The target was a cytosolic fatty-acid binding protein domain from the snail Biomphalaria.

Target sequence: MAQAFAGVWKIQKIEGAEEYFNAIGHAEMAKDIANITEVEVQVVGKTVTTISKFEGKDNKVDIVVLDDTTEKEGPDGVKIVSKAYMDGATFRQEGSAGNDNWKVTRYIQDGASISEIIAKGTTLKITMVKA

Starting minibinder: SPAGMSFEEQKRTVEEQLEKLKRLGVPPDVYEALVILYRSMLEAGSAEERRRHYVIVLEAIRQEMSIYAAKRARRRARQ

Predicted starting complex, target first:
Amino acid sequence: MAQAFAGVWKIQKIEGAEEYFNAIGHAEMAKDIANITEVEVQVVGKTVTTISKFEGKDNKVDIVVLDDTTEKEGPDGVKIVSKAYMDGATFRQEGSAGNDNWKVTRYIQDGASISEIIAKGTTLKITMVKA
Amino acid sequence: SPAGMSFEEQKRTVEEQLEKLKRLGVPPDVYEALVILYRSMLEAGSAEERRRHYVIVLEAIRQEMSIYAAKRARRRARQ
């Protein structure tokens, strides 16, 4: 089911970025996300790799393992914990940093990949279409 | 490492880091995902494209190494 997200995508629409990144304390990232030129997703078993390609800066890579929990210490010793899994055809990732929680929901709608990231009472929504 | 690395130095660096990660006991599909990224580096059509892939694969390995090193340390502390 995660294979449905695999491929090369272009961002079609971004909604709520300013409010979201301001709320989580990283206002500068709203400009970064607007500069993404391409997103490549590779799926190998339970491992989902996302490569974000930017105009004018180095690409970024993120690897997520389905049905696994990642624990690490962030600044000031705060434990950052997350897990990702498939809920039917919907990808879900849920995490925490201290008392702050965040959730990612990703699904396919009419051939588009829709990502909804929720934190601090705000929602960032990203719509991607096949490149 | 800076832009002056040779193709052979890039290959050696990635392969050494992949071997270290394998010794940490990463799941086989994580290892395979990283090898796919490495293969993209090997198949790059120019030195600039290869360098961009090299940065990606090293960053991915570093991220996974941090995760699995922490998991291994926690298992040892519980023993």

The site lay across the target's β-strands, where nonpolar V44, V61 and I63 sat among threonines, with acidic D68 and E71 to one side. The binder met it with helices 2 and 3. All structures and binding effects here were computed, so they are plausible estimates and not measurements. Each variant was compared with the reference, the best design up to that point.

## Variant 1: L37F and E64F

With L37F and E64F, predicted affinity fell sharply. Binder L37 had rested on target T49, and F37 also reached Q42 and I51, while F64 added T47 to its predecessor's contact with I63. However, binder L34 lost target I63, and binder A60 lost V61. The rings may have displaced their neighbours, though neither could be blamed individually.

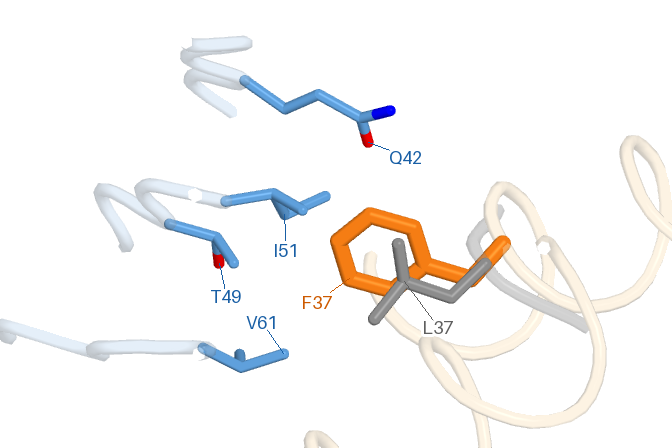
L37F beside target Q42, T49, I51 and V61, with the old side chain gray, the new one orange and target residues blue. Each close-up shows one of several predicted models, with close polar atoms joined by dashes; the description keeps to bonds found in a majority of the models.

## Variant 2: A60M

A60M was predicted to impair binding severely. The small methyl group of binder A60 had lain against target V61, and with methionine there, no reliable bound arrangement emerged. Helix 3 probably sat too close to the strand to accommodate this longer chain easily.

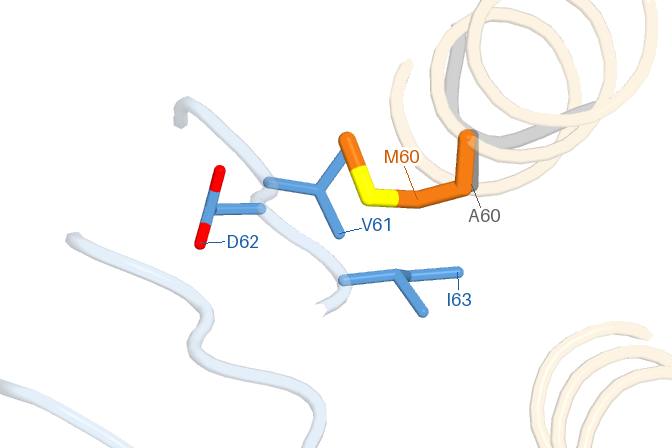
A60M, overlaid on the earlier pose, with target V61, D62 and I63.

## Variant 3: Q10K

Q10K gave a better predicted binder and became the reference. Neither glutamine nor lysine at this helix 1 position touched the target consistently. Elsewhere, binder I56 gained a contact with target K60, but the contacts offered no clear explanation for the improvement.

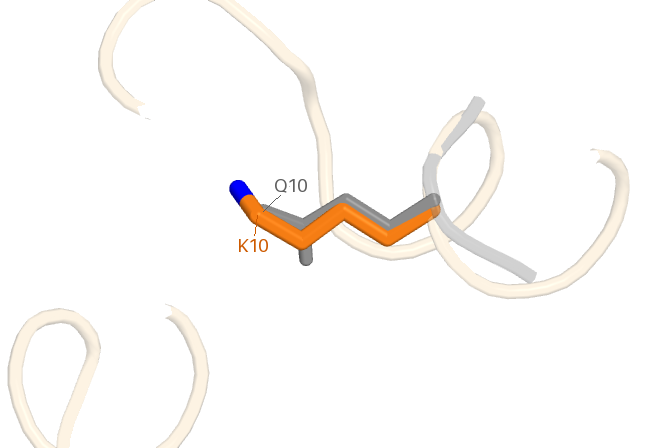
Q10K, with no target residue near enough to be drawn.

## Variant 4: I56V and K71N

I56V with K71N left predicted affinity essentially unchanged, and the pair was not kept. The shorter binder V56 still met target N59 and V61 but no longer K60. Binder N71 lost the lysine's salt bridge to target D68 and its hydrogen bond to the T69 backbone. Either these contacts mattered little or the substitutions offset each other.

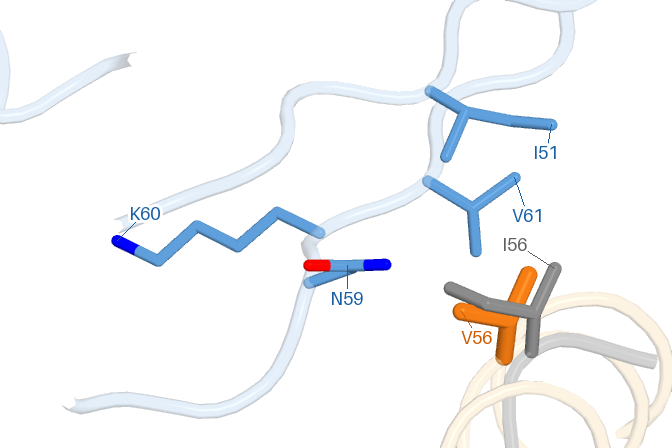
I56V near target I51, N59, K60 and V61.

## Variant 5: S40R and I56V

Predicted affinity rose with S40R and I56V, and both entered the reference. Binder S40 had made no lasting contact, whereas the long, positive arginine formed a salt bridge with target E40. V56 again gave up target K60. Nearby, binder I36 gained target Q42 and binder L37 loosened from T49. The charge pair was a plausible source of the gain, although S40R was never tested alone.

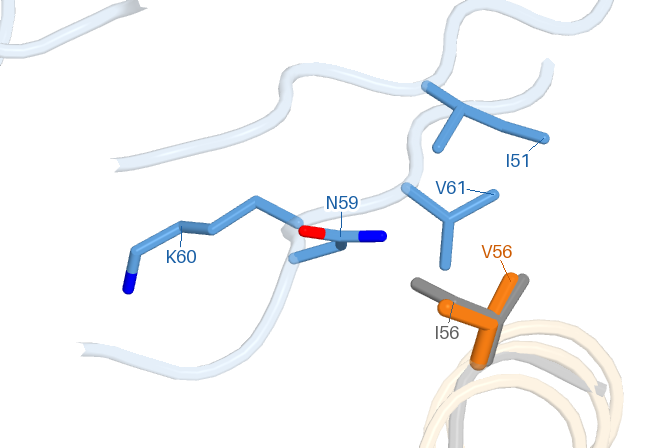
I56V alongside target I51, N59, K60 and V61.

## Variant 6: A33N and V56W

A33N with V56W made a much poorer predicted binder. Binder A33 had touched target V44 and hydrogen-bonded to Q42 through its backbone, while V56 had lain against target N59 and V61. The variant could not be docked with confidence. Both substitutions added bulk at close contacts, so crowding at either was possible.

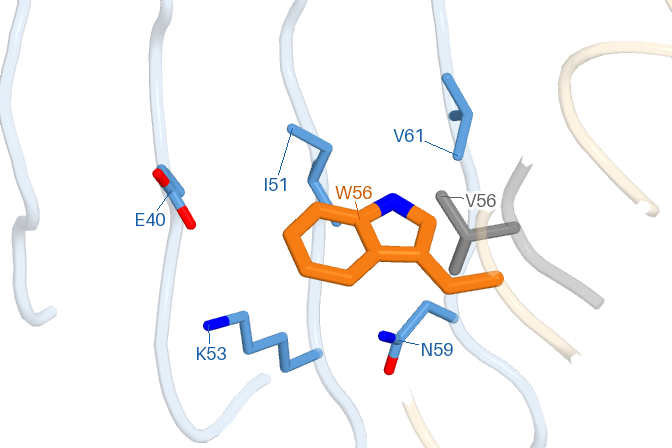
V56W among target E40, I51, K53, N59 and V61.

## Variant 7: L34F and R51M

L34F and R51M together were predicted to impair binding heavily. Binder L34 had packed against target I63, and binder R51 had paired with target D58. The model found no dependable placement for the variant. Methionine could not keep the salt bridge, and a rigid ring may have fitted poorly beside I63, but the effects were not separated.

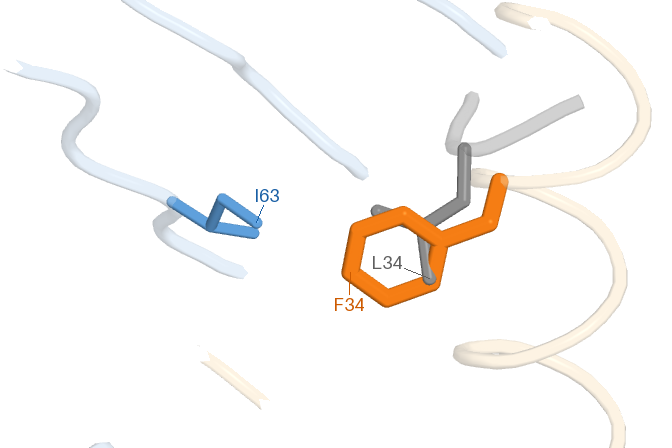
L34F next to target I63.

## Variant 8: A33K and E59D

Predicted affinity dropped steeply with A33K and E59D. Binder A33 had sat by target Q42 and V44, and binder E59 against V61, but the new complex was too uncertain to assign contacts. Lysine may have been too long for its position, while aspartate offered less carbon chain to cover V61 and generally suits helices less well.

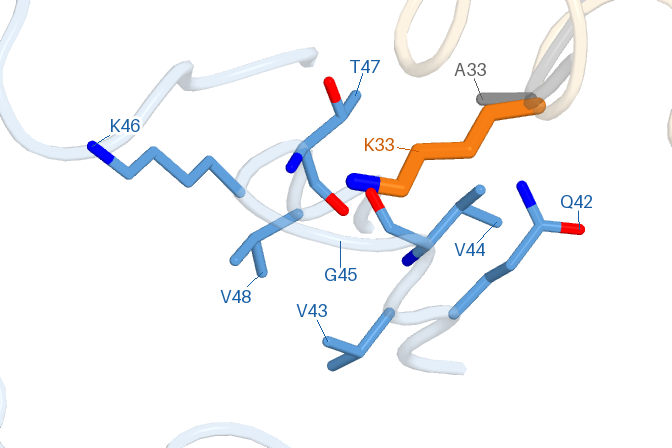
A33K, superimposed on the earlier pose, with the target stretch from Q42 to V48.

## Variant 9: L37I and K71Y

The combination of L37I and K71Y was a far poorer predicted binder. Binder L37 had only grazed target Q42, T49, I51 and V61, and binder K71 had paired with D68. No trustworthy pose remained. Since variant 4 had tolerated losing that salt bridge, the tyrosine's bulk or isoleucine's branching near the backbone seemed likelier causes.

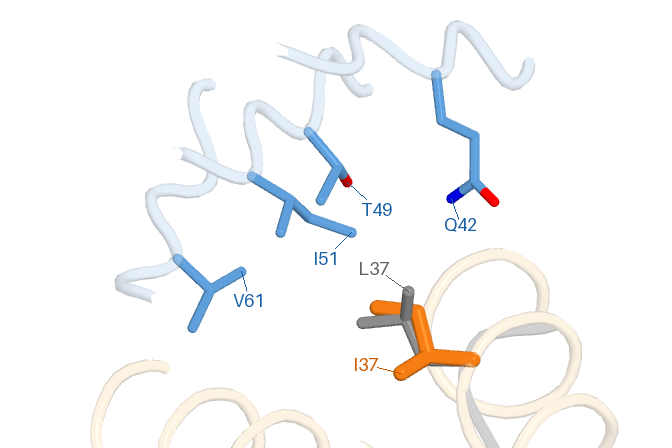
L37I, placed on the earlier pose, with target Q42, T49, I51 and V61.

## Variant 10: A60V

A60V alone lowered predicted affinity greatly. Binder V60 touched target I63 as well as V61, but binder E59 lost V61, and binder Q63 lost its hydrogen bond to that residue's backbone. The bond from the binder V30 backbone to target T47 also disappeared. Even this modest enlargement apparently shifted the helices, at a cost that outweighed the added packing.

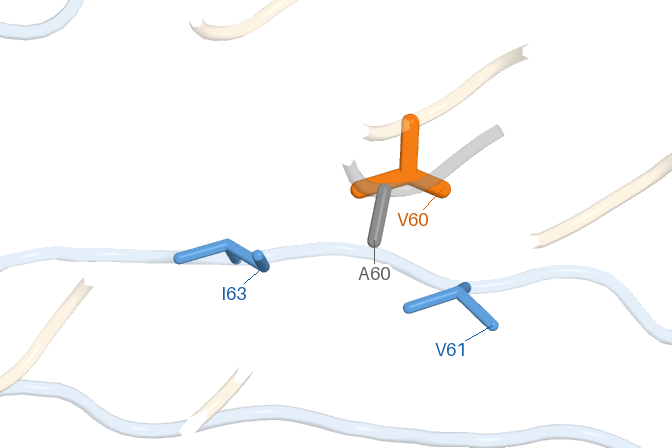
A60V facing target V61 and I63.

## Variant 11: E64M and I67V

E64M with I67V was predicted to improve binding, and both were carried forward. Binder position 64 still lay on target I63, now offering a flexible nonpolar chain in place of a charged one. Binder V67 kept target T70 and added K72. Binder Q63 gained a hydrogen bond to the target I63 backbone, and binder D29 and A33 reached G45 and T47, respectively. The helices seemed to settle more closely, though the credit belonged to the pair.

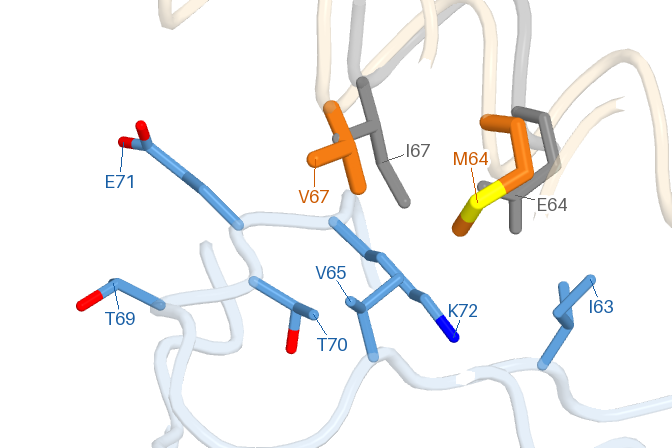
E64M and I67V with target I63, V65, T69, T70, E71 and K72.

## Variant 12: A60W and K71T

Predicted affinity fell a long way with A60W and K71T. Binder A60 had contacted target V61, and binder K71 had bonded to D68 and the T69 backbone, but the variant had no credible docking. Given the earlier single substitutions at position 60, tryptophan was the stronger suspect.

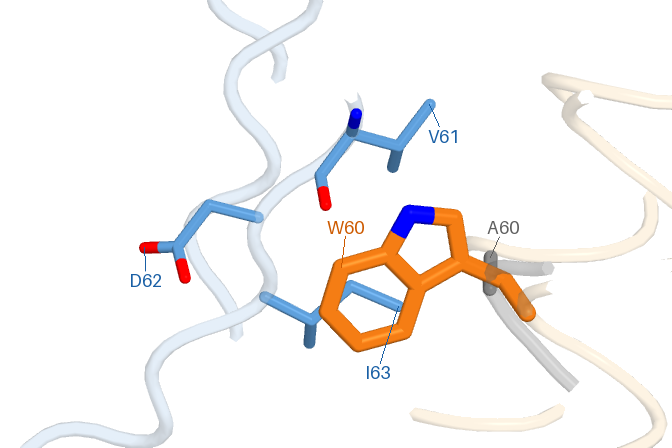
A60W by target V61, D62 and I63.

## Variant 13: A60Y and A70E

A60Y with A70E yielded a poorer predicted binder. Binder Y60 left target V61 for T49 and I63, while binder V30 and A33 lost their backbone hydrogen bonds to the target. Binder E70 also brought negative charge near target E71, which alanine had merely brushed. A hydrogen bond from the tyrosine to T49 may have partly compensated, since the loss was milder than with methionine or valine. Size alone therefore did not explain position 60.

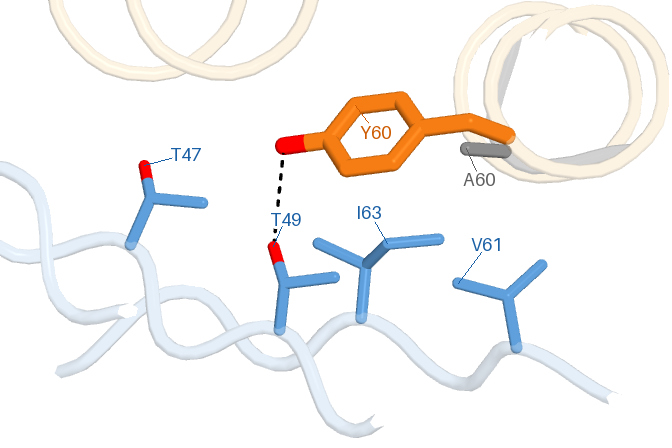
A60Y amid target T47, T49, V61 and I63.

## Variant 14: E32Q

E32Q made no appreciable difference to predicted binding and was not adopted. Glutamate and glutamine at this binder position both leaned on target V44. They share nearly the same shape, which suggested that the contact did not depend on charge.

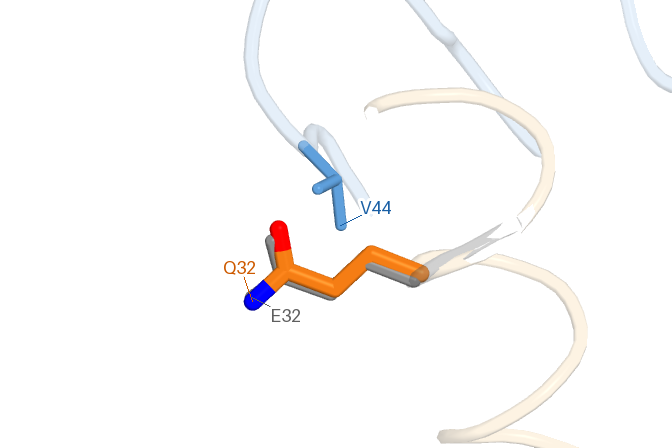
E32Q against target V44.

## Variant 15: M64N and Y68F

M64N and Y68F were predicted to impair binding. The short, polar binder N64 scarcely reached target I63, which methionine had covered, and binder F68 lost the tyrosine's faint contacts with target V65 and D68. Binder A60 took up contact with I63 as binder Q63 lost its packing there. Poorer coverage of I63 was a reasonable explanation, but the missing hydroxyl could also have mattered.

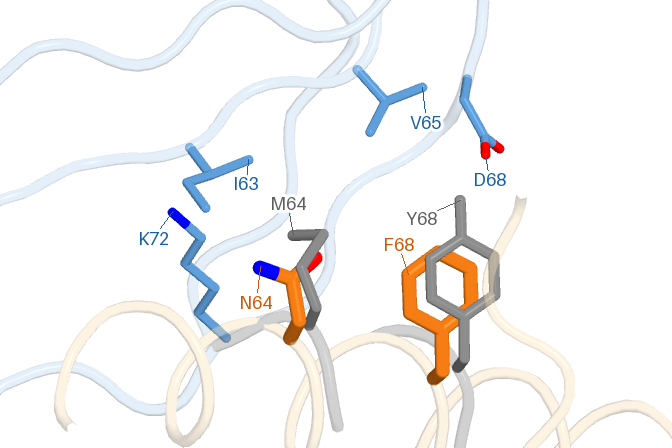
M64N and Y68F with target I63, V65, D68 and K72.

## Variant 16: A33G

Predicted affinity held steady with A33G, so the reference stood. Binder G33 lost the alanine's packing on target V44 and T47 but kept the backbone hydrogen bond to Q42. Together with the asparagine and lysine variants, this suggested that close backbone approach mattered more here than the methyl group.

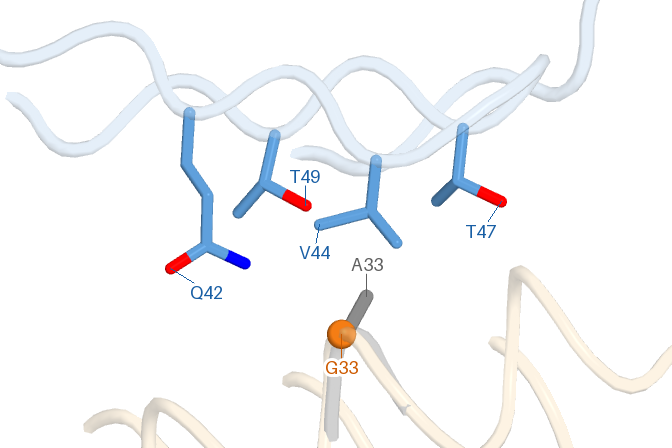
A33G near target Q42, V44, T47 and T49.

## Variant 17: D29Y

D29Y was about as good a predicted binder as the reference and was not retained. Binder D29 had touched target V44 and G45 and hydrogen-bonded to the K46 backbone. Tyrosine instead lay along G45 and K46, with its own backbone bonding to target T47. This position beside a loop apparently had room to trade one set of contacts for another.

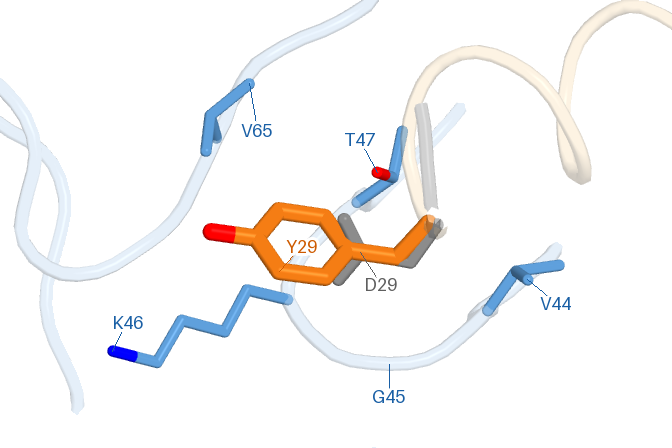
D29Y with target V44, G45, K46, T47 and V65.

## Variant 18: I36V and R40Q

I36V with R40Q left predicted binding much as it was, and neither was kept. Binder V36 withdrew to a light touch on target Q42 and V44, while binder Q40 replaced the salt bridge with hydrogen bonds to target E40 and Q42. Binder A33 lost its bond to Q42, but binder R52 gained bonds to the target backbone at F54 and K57. A neutral polar residue thus seemed workable at position 40, at least with this compensation.

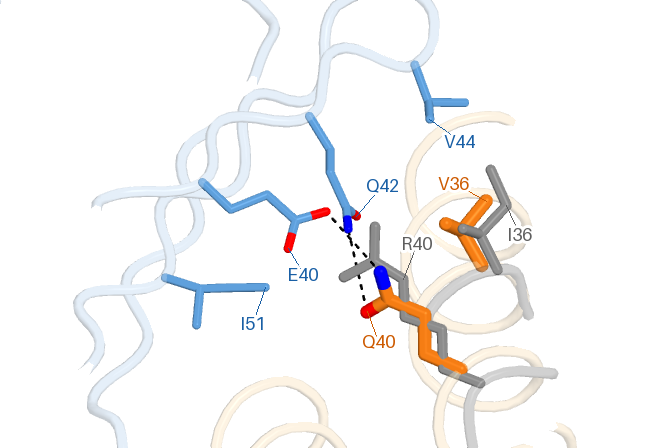
R40Q and I36V beside target E40, Q42, V44 and I51.

## What the predictions favored

The best design was variant 11, carrying Q10K, S40R, I56V, E64M and I67V. It was a far better predicted binder than the start, with a confidently modelled interface.

Final sequence: SPAGMSFEEKKRTVEEQLEKLKRLGVPPDVYEALVILYRRMLEAGSAEERRRHYVVVLEAIRQMMSVYAAKRARRRARQ

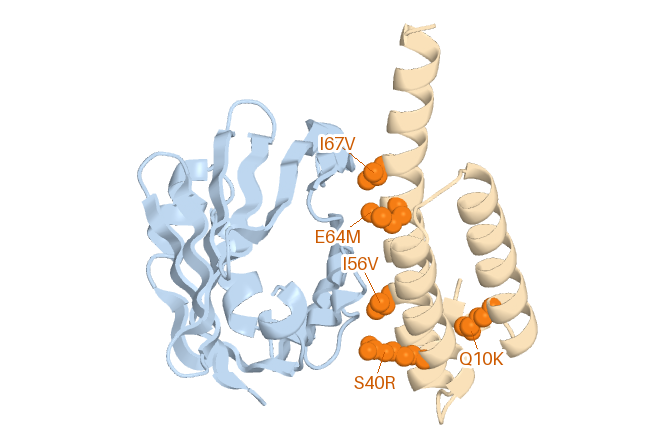
The final complex, with the target pale blue, the binder pale orange and the substituted side chains as orange spheres.

The predictions favored helices lying close against the target's strands. That meant alanine at binder position 60, over target V61, and alanine or glycine at 33, by target V44. Around them, the preferred design used moderate nonpolar side chains: V56 on target I51 and V61, M64 on I63, and V67 on T70 and K72. Binder Q63 fastened helix 3 to the target backbone at V61 and I63.

At the margins, binder R40, R51, K71 and R74 paired with target E40, D58, D68 and E71, respectively, although the bridges from R40 and K71 appeared replaceable. Binder positions 29 and 32 tolerated the changes tried, and the benefit of K10 remained unexplained.

The clearest thing to avoid was enlarging binder position 60. Predicted affinity also fell in paired substitutions that put larger residues at 33, aromatic rings at 34, 37, 56 or 64, a short polar residue at 64, or an acid near target E71. Extra contacts from a large side chain did not pay when its neighbours lost theirs.